Biochemist: The target is a YXWGXW repeat-containing protein from an Acetobacteraceae bacterium. Its site is a stretch of strands and loops rich in aromatic residues, and our design is a 94-residue minibinder.

Target: MIVEVVPKPPVSPTPLIWQPGHWDWTGNGYVWRPGEYVPKQGHGDLWMPGYWGATPSGGTAWQPAHWL

Starting binder: SKEMRKARKKQASEIQKAVRKLIKKYRKKLSKKDKKKLRIFIEHLEMIKVGLDDKDLIIDEEIFKDFVRTARESVRRFFEKNGLEVDDEELYEQ

Folding the sequences together gives this model.
């Protein structure tokens, strides 16, 4: 299990939000994307982690992590 | 296995239940937009539960454990940055 310590945010002219580290399916395997601060503007404020799940088309697929 | 899929569905359901309880607890402090985001989050949890019925779908244990951990942390962070406290018991007791 990868444990991240959330660092202090860097100095920024705009507000930042912590994007947690997460697994991403590349089509050929998983890659770990380390956590990082991203601009709060344009990213939403509720993180949805990636998962294998049902799709509207009736199959299953990887649903990438994203902001809500 | 059948037992693993059932346990994973239970974990997803526990998060959904926790989110629904928190929406009720903070309904007067949550905006319409915030409530909509939380309902969409619940819908995503439902999609993983439906996907777990696919016996040909094999999800690595580390990937699923990270999903559950991260989903719970996401809920906590969402409420806390809105100034609303979430106890561990609210996220883990279903």

Structural biologist: Every structure and binding outcome here is computed, with nothing measured. Each candidate is built on the current lead, and its mutations carry forward only if it is predicted to bind more tightly.

Biochemist: What does L57F do, in the binder's loop between helices 2 and 3?

Structural biologist: It leaves predicted binding about the same. Leucine already rests on target W52, and phenylalanine also reaches target T60 without evident benefit.

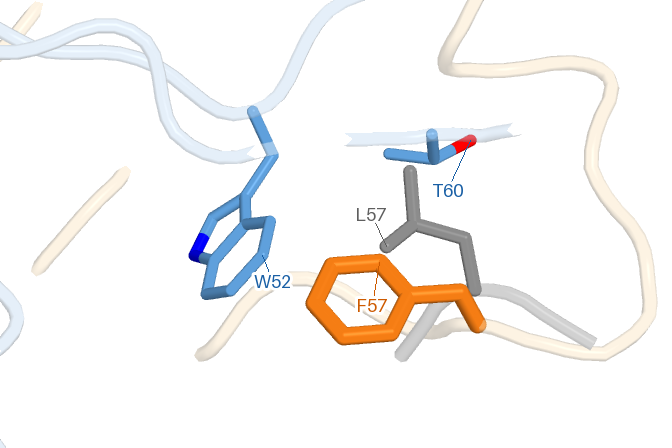
L57F near target W52 and T60, with the old side chain gray, the new one orange and target residues blue. In every panel, a dashed line is a polar contact in that particular model; a bond that most other predictions lack is treated as absent in the text.

Biochemist: And M47L in helix 2, with K81A in helix 3?

Structural biologist: Little change is predicted. Leucine keeps the backbone hydrogen bond to target A54. Alanine gives up lysine's contacts with target I17 and D45, suggesting those are dispensable.

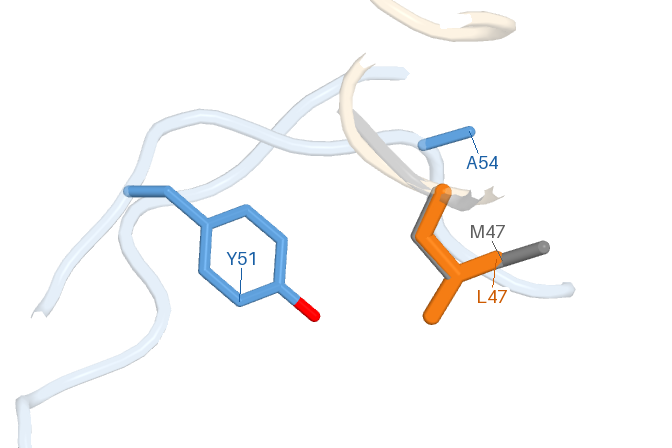
M47L beside target Y51 and A54.

Biochemist: What about I63T, in helix 3?

Structural biologist: It is predicted to impair binding severely. Isoleucine nestles against target W23, Y30 and W62, while threonine makes no lasting contact. That aromatic patch probably needs a more hydrophobic partner.

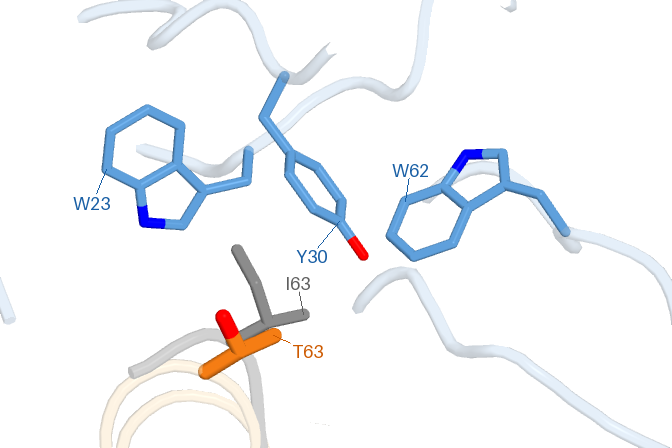
I63T with target W23, Y30 and W62.

Biochemist: How does K37G fare, in helix 2?

Structural biologist: It is predicted to bind more tightly and becomes the current lead. Lysine's salt bridge to target D45 and hydrogen bond to target L68 disappear, but binder L38 now meets target L46, and binder H44 meets target L68. Binder D34 also no longer lies near target D45, so better packing and less repulsion may outweigh the losses.

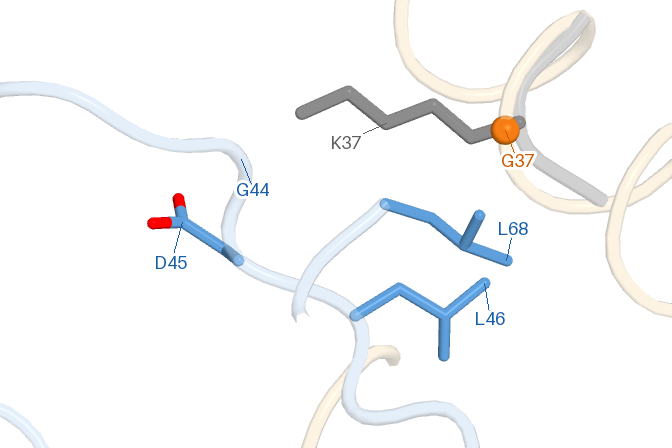
K37G near target D45, L46 and L68.

Biochemist: Suppose we combine G37K, H44Y, I63L and F67Y, across both helices?

Structural biologist: That candidate is predicted to bind more weakly. Lysine's old contacts return, along with the like-charge pairing of binder D34 and target D45. Binder Y44 hydrogen-bonds to target H66 instead of Y51. Binder L63 and Y67 gain contacts, and no single mutation can be blamed.

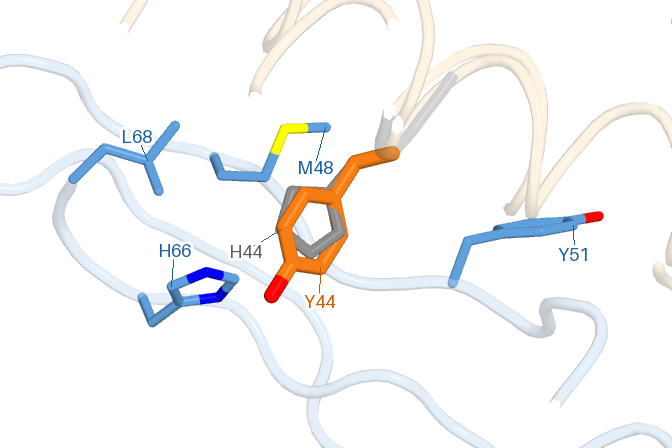
H44Y among target M48, Y51, H66 and L68.

Biochemist: And H44T, D60L, I63F and S74I?

Structural biologist: Together they are predicted to impair binding greatly. The binder shifts, and the short threonine lacks histidine's hydrogen bond to target Y51 and its reach to H66 and L68. Binder I74 has no hydroxyl to bond with the target W47 backbone. Either loss could contribute.

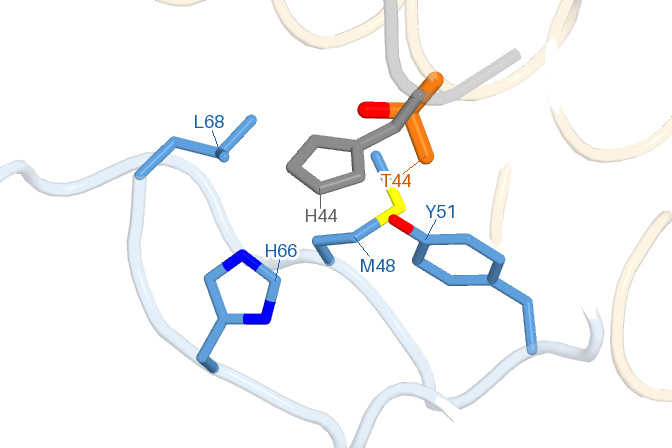
H44T with target M48, Y51, H66 and L68.

Biochemist: What happens with F41E, E62D, F78A and K81R?

Structural biologist: Binding is predicted to be far weaker. No reliable arrangement emerges, so the new contacts are unknown. Binder F41 and F78 both cover target L46 in the current lead, and losing both rings plausibly removes a hydrophobic anchor.

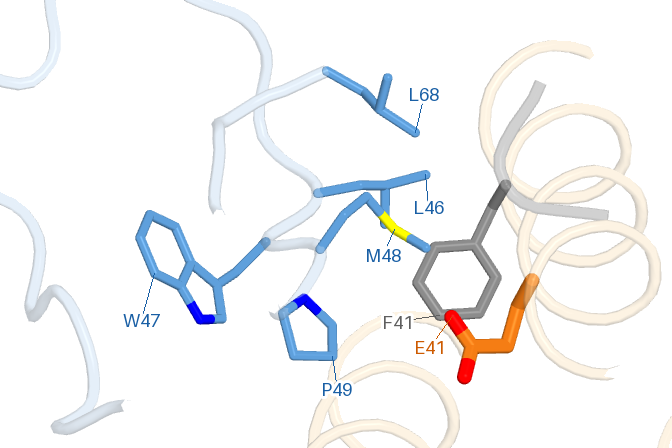
F41E with target L46, M48 and L68.

Biochemist: How about F41R, E62V, I63V and A71G?

Structural biologist: This set is predicted to bind much more weakly. Arginine still lies against target L46 and M48 but misses L68, and binder H44 loses its hydrogen bond to target Y51. A charge may suit this greasy patch poorly, though the other mutations cloud that reading.

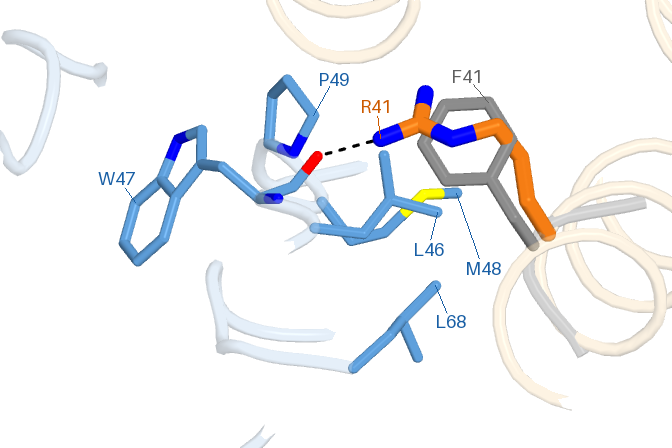
F41R beside target L46, M48 and L68.

Biochemist: What of I48F and G51A, both in helix 2?

Structural biologist: The pair is predicted to improve binding and joins the current lead. Phenylalanine sits on target Y51 as isoleucine does, while alanine settles against target G53, which glycine only grazes. A snugger fit may explain it, but neither mutation is isolated.

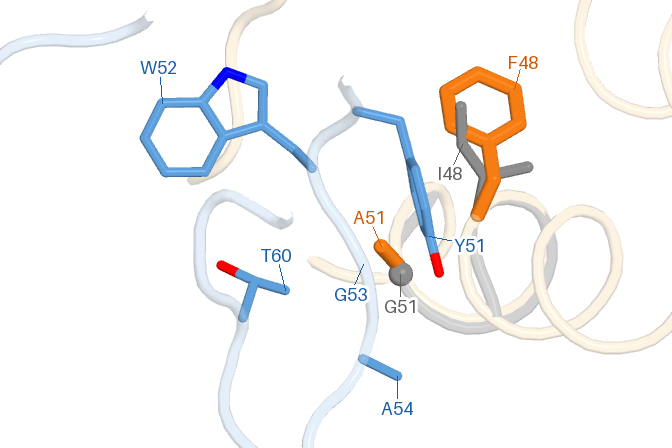
G51A and I48F along target Y51, W52, G53 and A54.

Biochemist: Then H44W, F67M, R69A and A71V?

Structural biologist: They are predicted to impair binding sharply. Binder W44 loses the hydrogen bond to target Y51 and contact with H66 and L68. Methionine abandons phenylalanine's seat on target M48 through Y51 for Y30 and W62. Both changes probably disturb the middle of the interface.

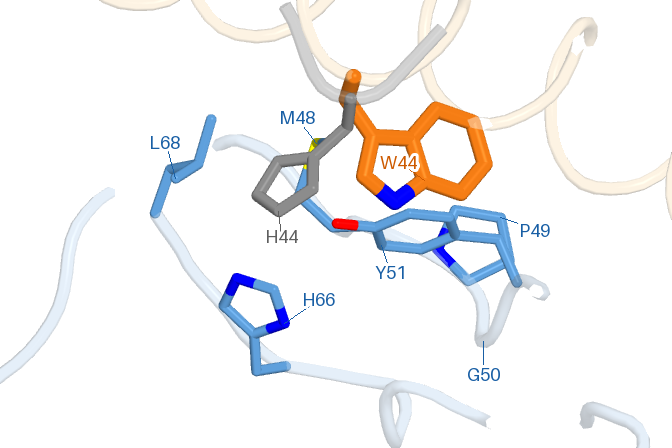
H44W near target M48, Y51, H66 and L68.

Biochemist: And H44M, E62F, I63S and R69M?

Structural biologist: Much weaker binding is predicted. Binder M44 keeps histidine's neighbors but not its hydrogen bond. Serine lets go of target W23 and Y30, echoing threonine at that position.

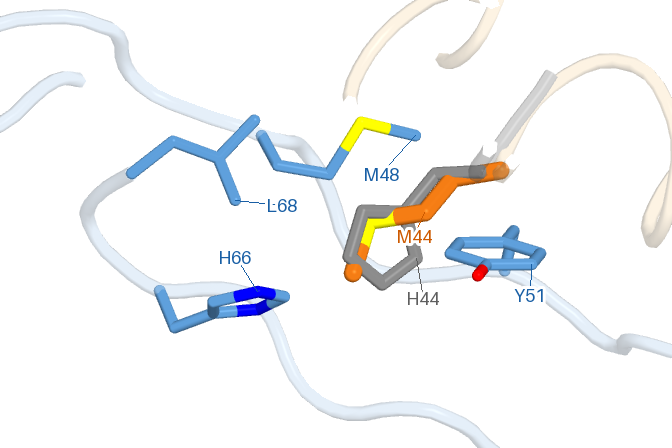
H44M among target M48, Y51, H66 and L68.

Biochemist: What do I40T, D60P, D66S and R69Y do?

Structural biologist: This candidate is predicted to bind more tightly, making it the current lead. Threonine keeps contact with target L68, and the loop proline now leans on target Y30. In helix 3, serine trades target W23 for M1, and tyrosine covers target V3 as well as M1. Binder H44 gains a hydrogen bond to target H66, and binder R77 reaches target V6 and W18. The wider footprint may help, though credit belongs to the set.

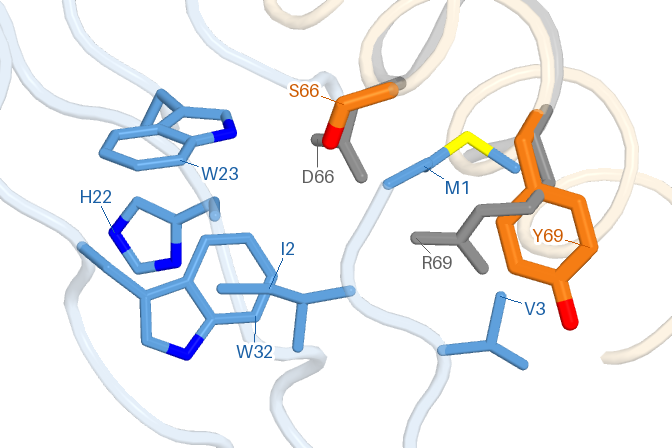
D66S and R69Y near target M1, V3 and W23.

Biochemist: How do F48M and K65L compare?

Structural biologist: Predicted binding hardly moves. Methionine takes over the contact with target Y51, and leucine, like lysine, only brushes target M1.

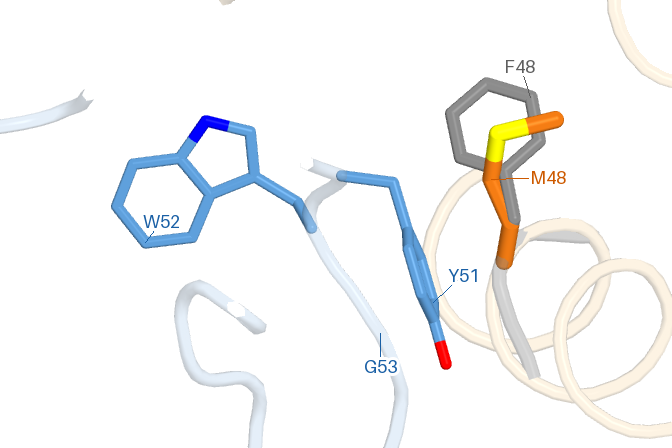
F48M beside target Y51, W52 and G53.

Biochemist: And F48S alone?

Structural biologist: It is predicted to bind about equally well. Even serine touches target Y51, so the current lead apparently needs no ring here.

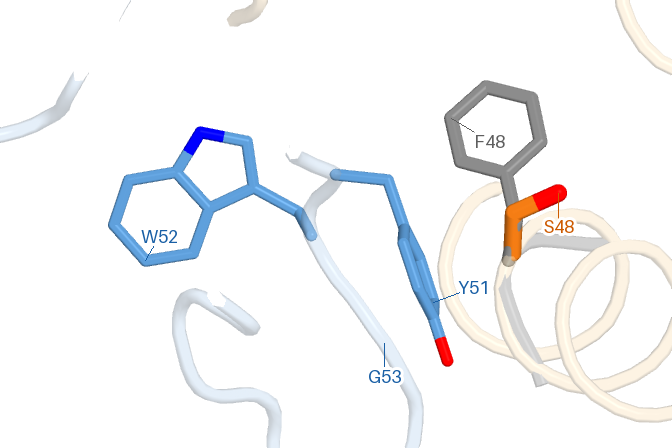
F48S beside target Y51, W52 and G53.

Biochemist: What about F41W?

Structural biologist: No real change is predicted. Tryptophan still covers target L46, M48 and L68. It gains a hydrogen bond to the target W47 backbone while binder S74 loses its own, perhaps an even trade.

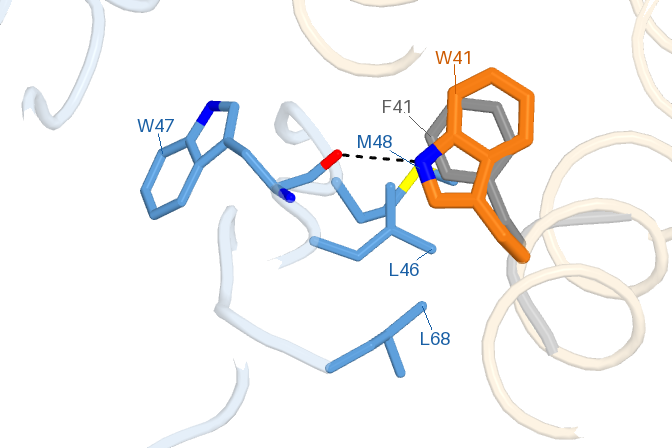
F41W with target L46, W47, M48 and L68.

Biochemist: Take M47I, F48H, L57K and F78E together.

Structural biologist: They are predicted to impair binding heavily. Binder I47 lacks the backbone hydrogen bond to target A54, lysine leaves target W52, and glutamate puts a negative charge beside target D45. Any of these could hurt.

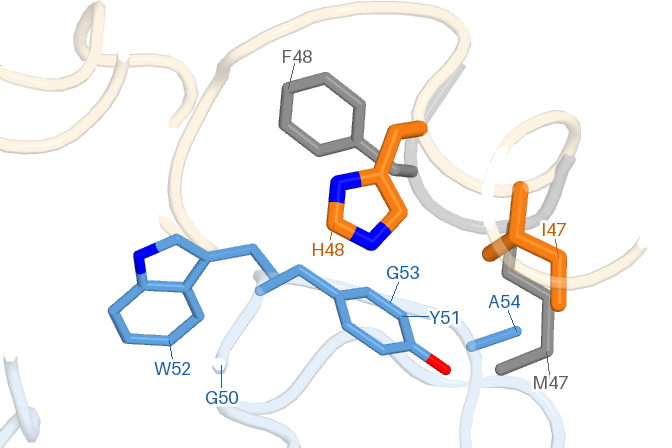
M47I and F48H along target Y51, W52 and A54.

Biochemist: What follows from A51L and V75D?

Structural biologist: The pair is predicted to bind far more weakly. Leucine meets target W52 rather than G53, the binder shifts, and its F41 loses target M48 and L68. Leucine may be too bulky, or aspartate, which makes no stable target contact, may unsettle helix 3.

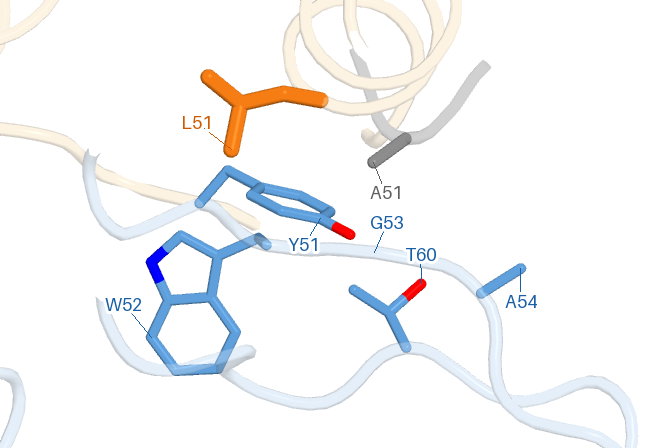
A51L near target W52, G53 and A54.

Biochemist: And D54F, in the loop?

Structural biologist: Predicted binding is essentially unchanged. A hydrogen bond to target T60 gives way to packing on target G58, G59 and T60, which seems to compensate.

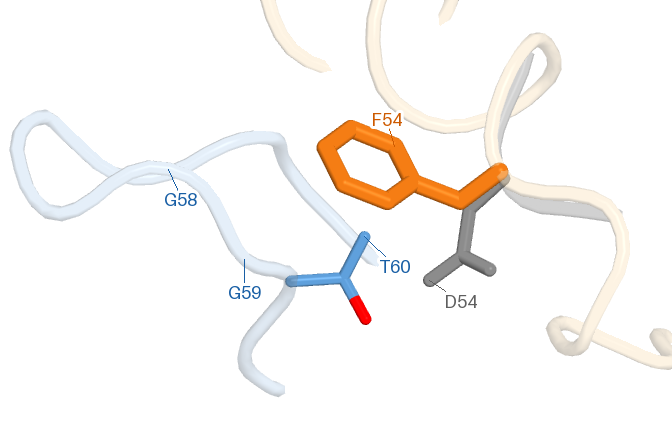
D54F beside target G58, G59 and T60.

Biochemist: How about E62W and S74W, in helix 3?

Structural biologist: They are predicted to impair binding strongly. Binder W62 moves from target M1 to W23 and Y30. Binder W74 touches target W18, P20 and W47 but forfeits serine's hydrogen bond to that backbone. Binder S66, F67 and R77 lose contacts, suggesting the large rings crowd the helix.

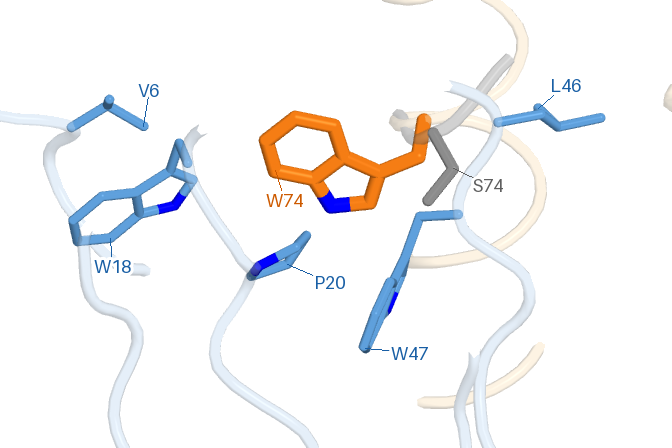
S74W among target W18, P20 and W47.

Biochemist: Which design comes out best overall?

Structural biologist: The one carrying K37G, I40T, I48F, G51A, D60P, D66S and R69Y. It is predicted to bind far more tightly than the start, with a confidently modelled interface.

Final binder: SKEMRKARKKQASEIQKAVRKLIKKYRKKLSKKDKKGLRTFIEHLEMFKVALDDKDLIIPEEIFKSFVYTARESVRRFFEKNGLEVDDEELYEQ

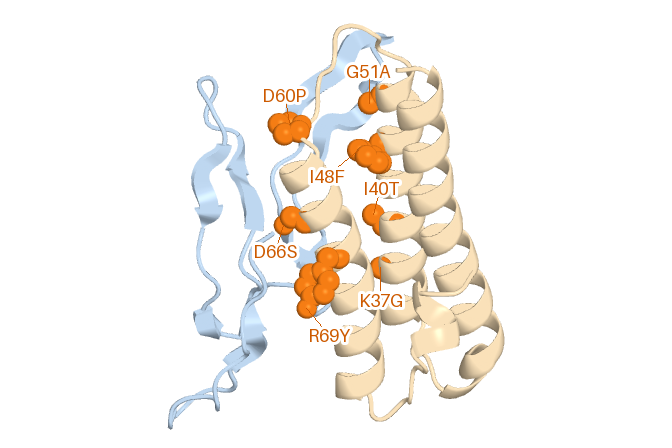
The final complex, with the target pale blue, the binder pale orange and side chains that differ from the start as orange spheres.

Biochemist: So what does this target want from a binder?

Structural biologist: The predictions favor hydrophobic coverage with a few well-placed hydrogen bonds. The clearest case is binder I63 against target W23 and Y30. An aromatic at binder position 41 suits target L46, M48 and L68, and leucine or phenylalanine at binder 57 suits target W52.

Combined mutations point, less certainly, to binder H44 bonding with target Y51 and H66, binder S74 bonding with target W47, and binder F67 and F78 covering target M48 and L46. They also favor alanine at binder 51, proline at 60 and tyrosine at 69.

Glycine is favored over lysine at binder 37, while binder 48 and 54 tolerate change. The predictions argue against small polar residues at binder 63 and, more tentatively, charges at 41, 57, 75 or 78 and bulk at 51 or 74.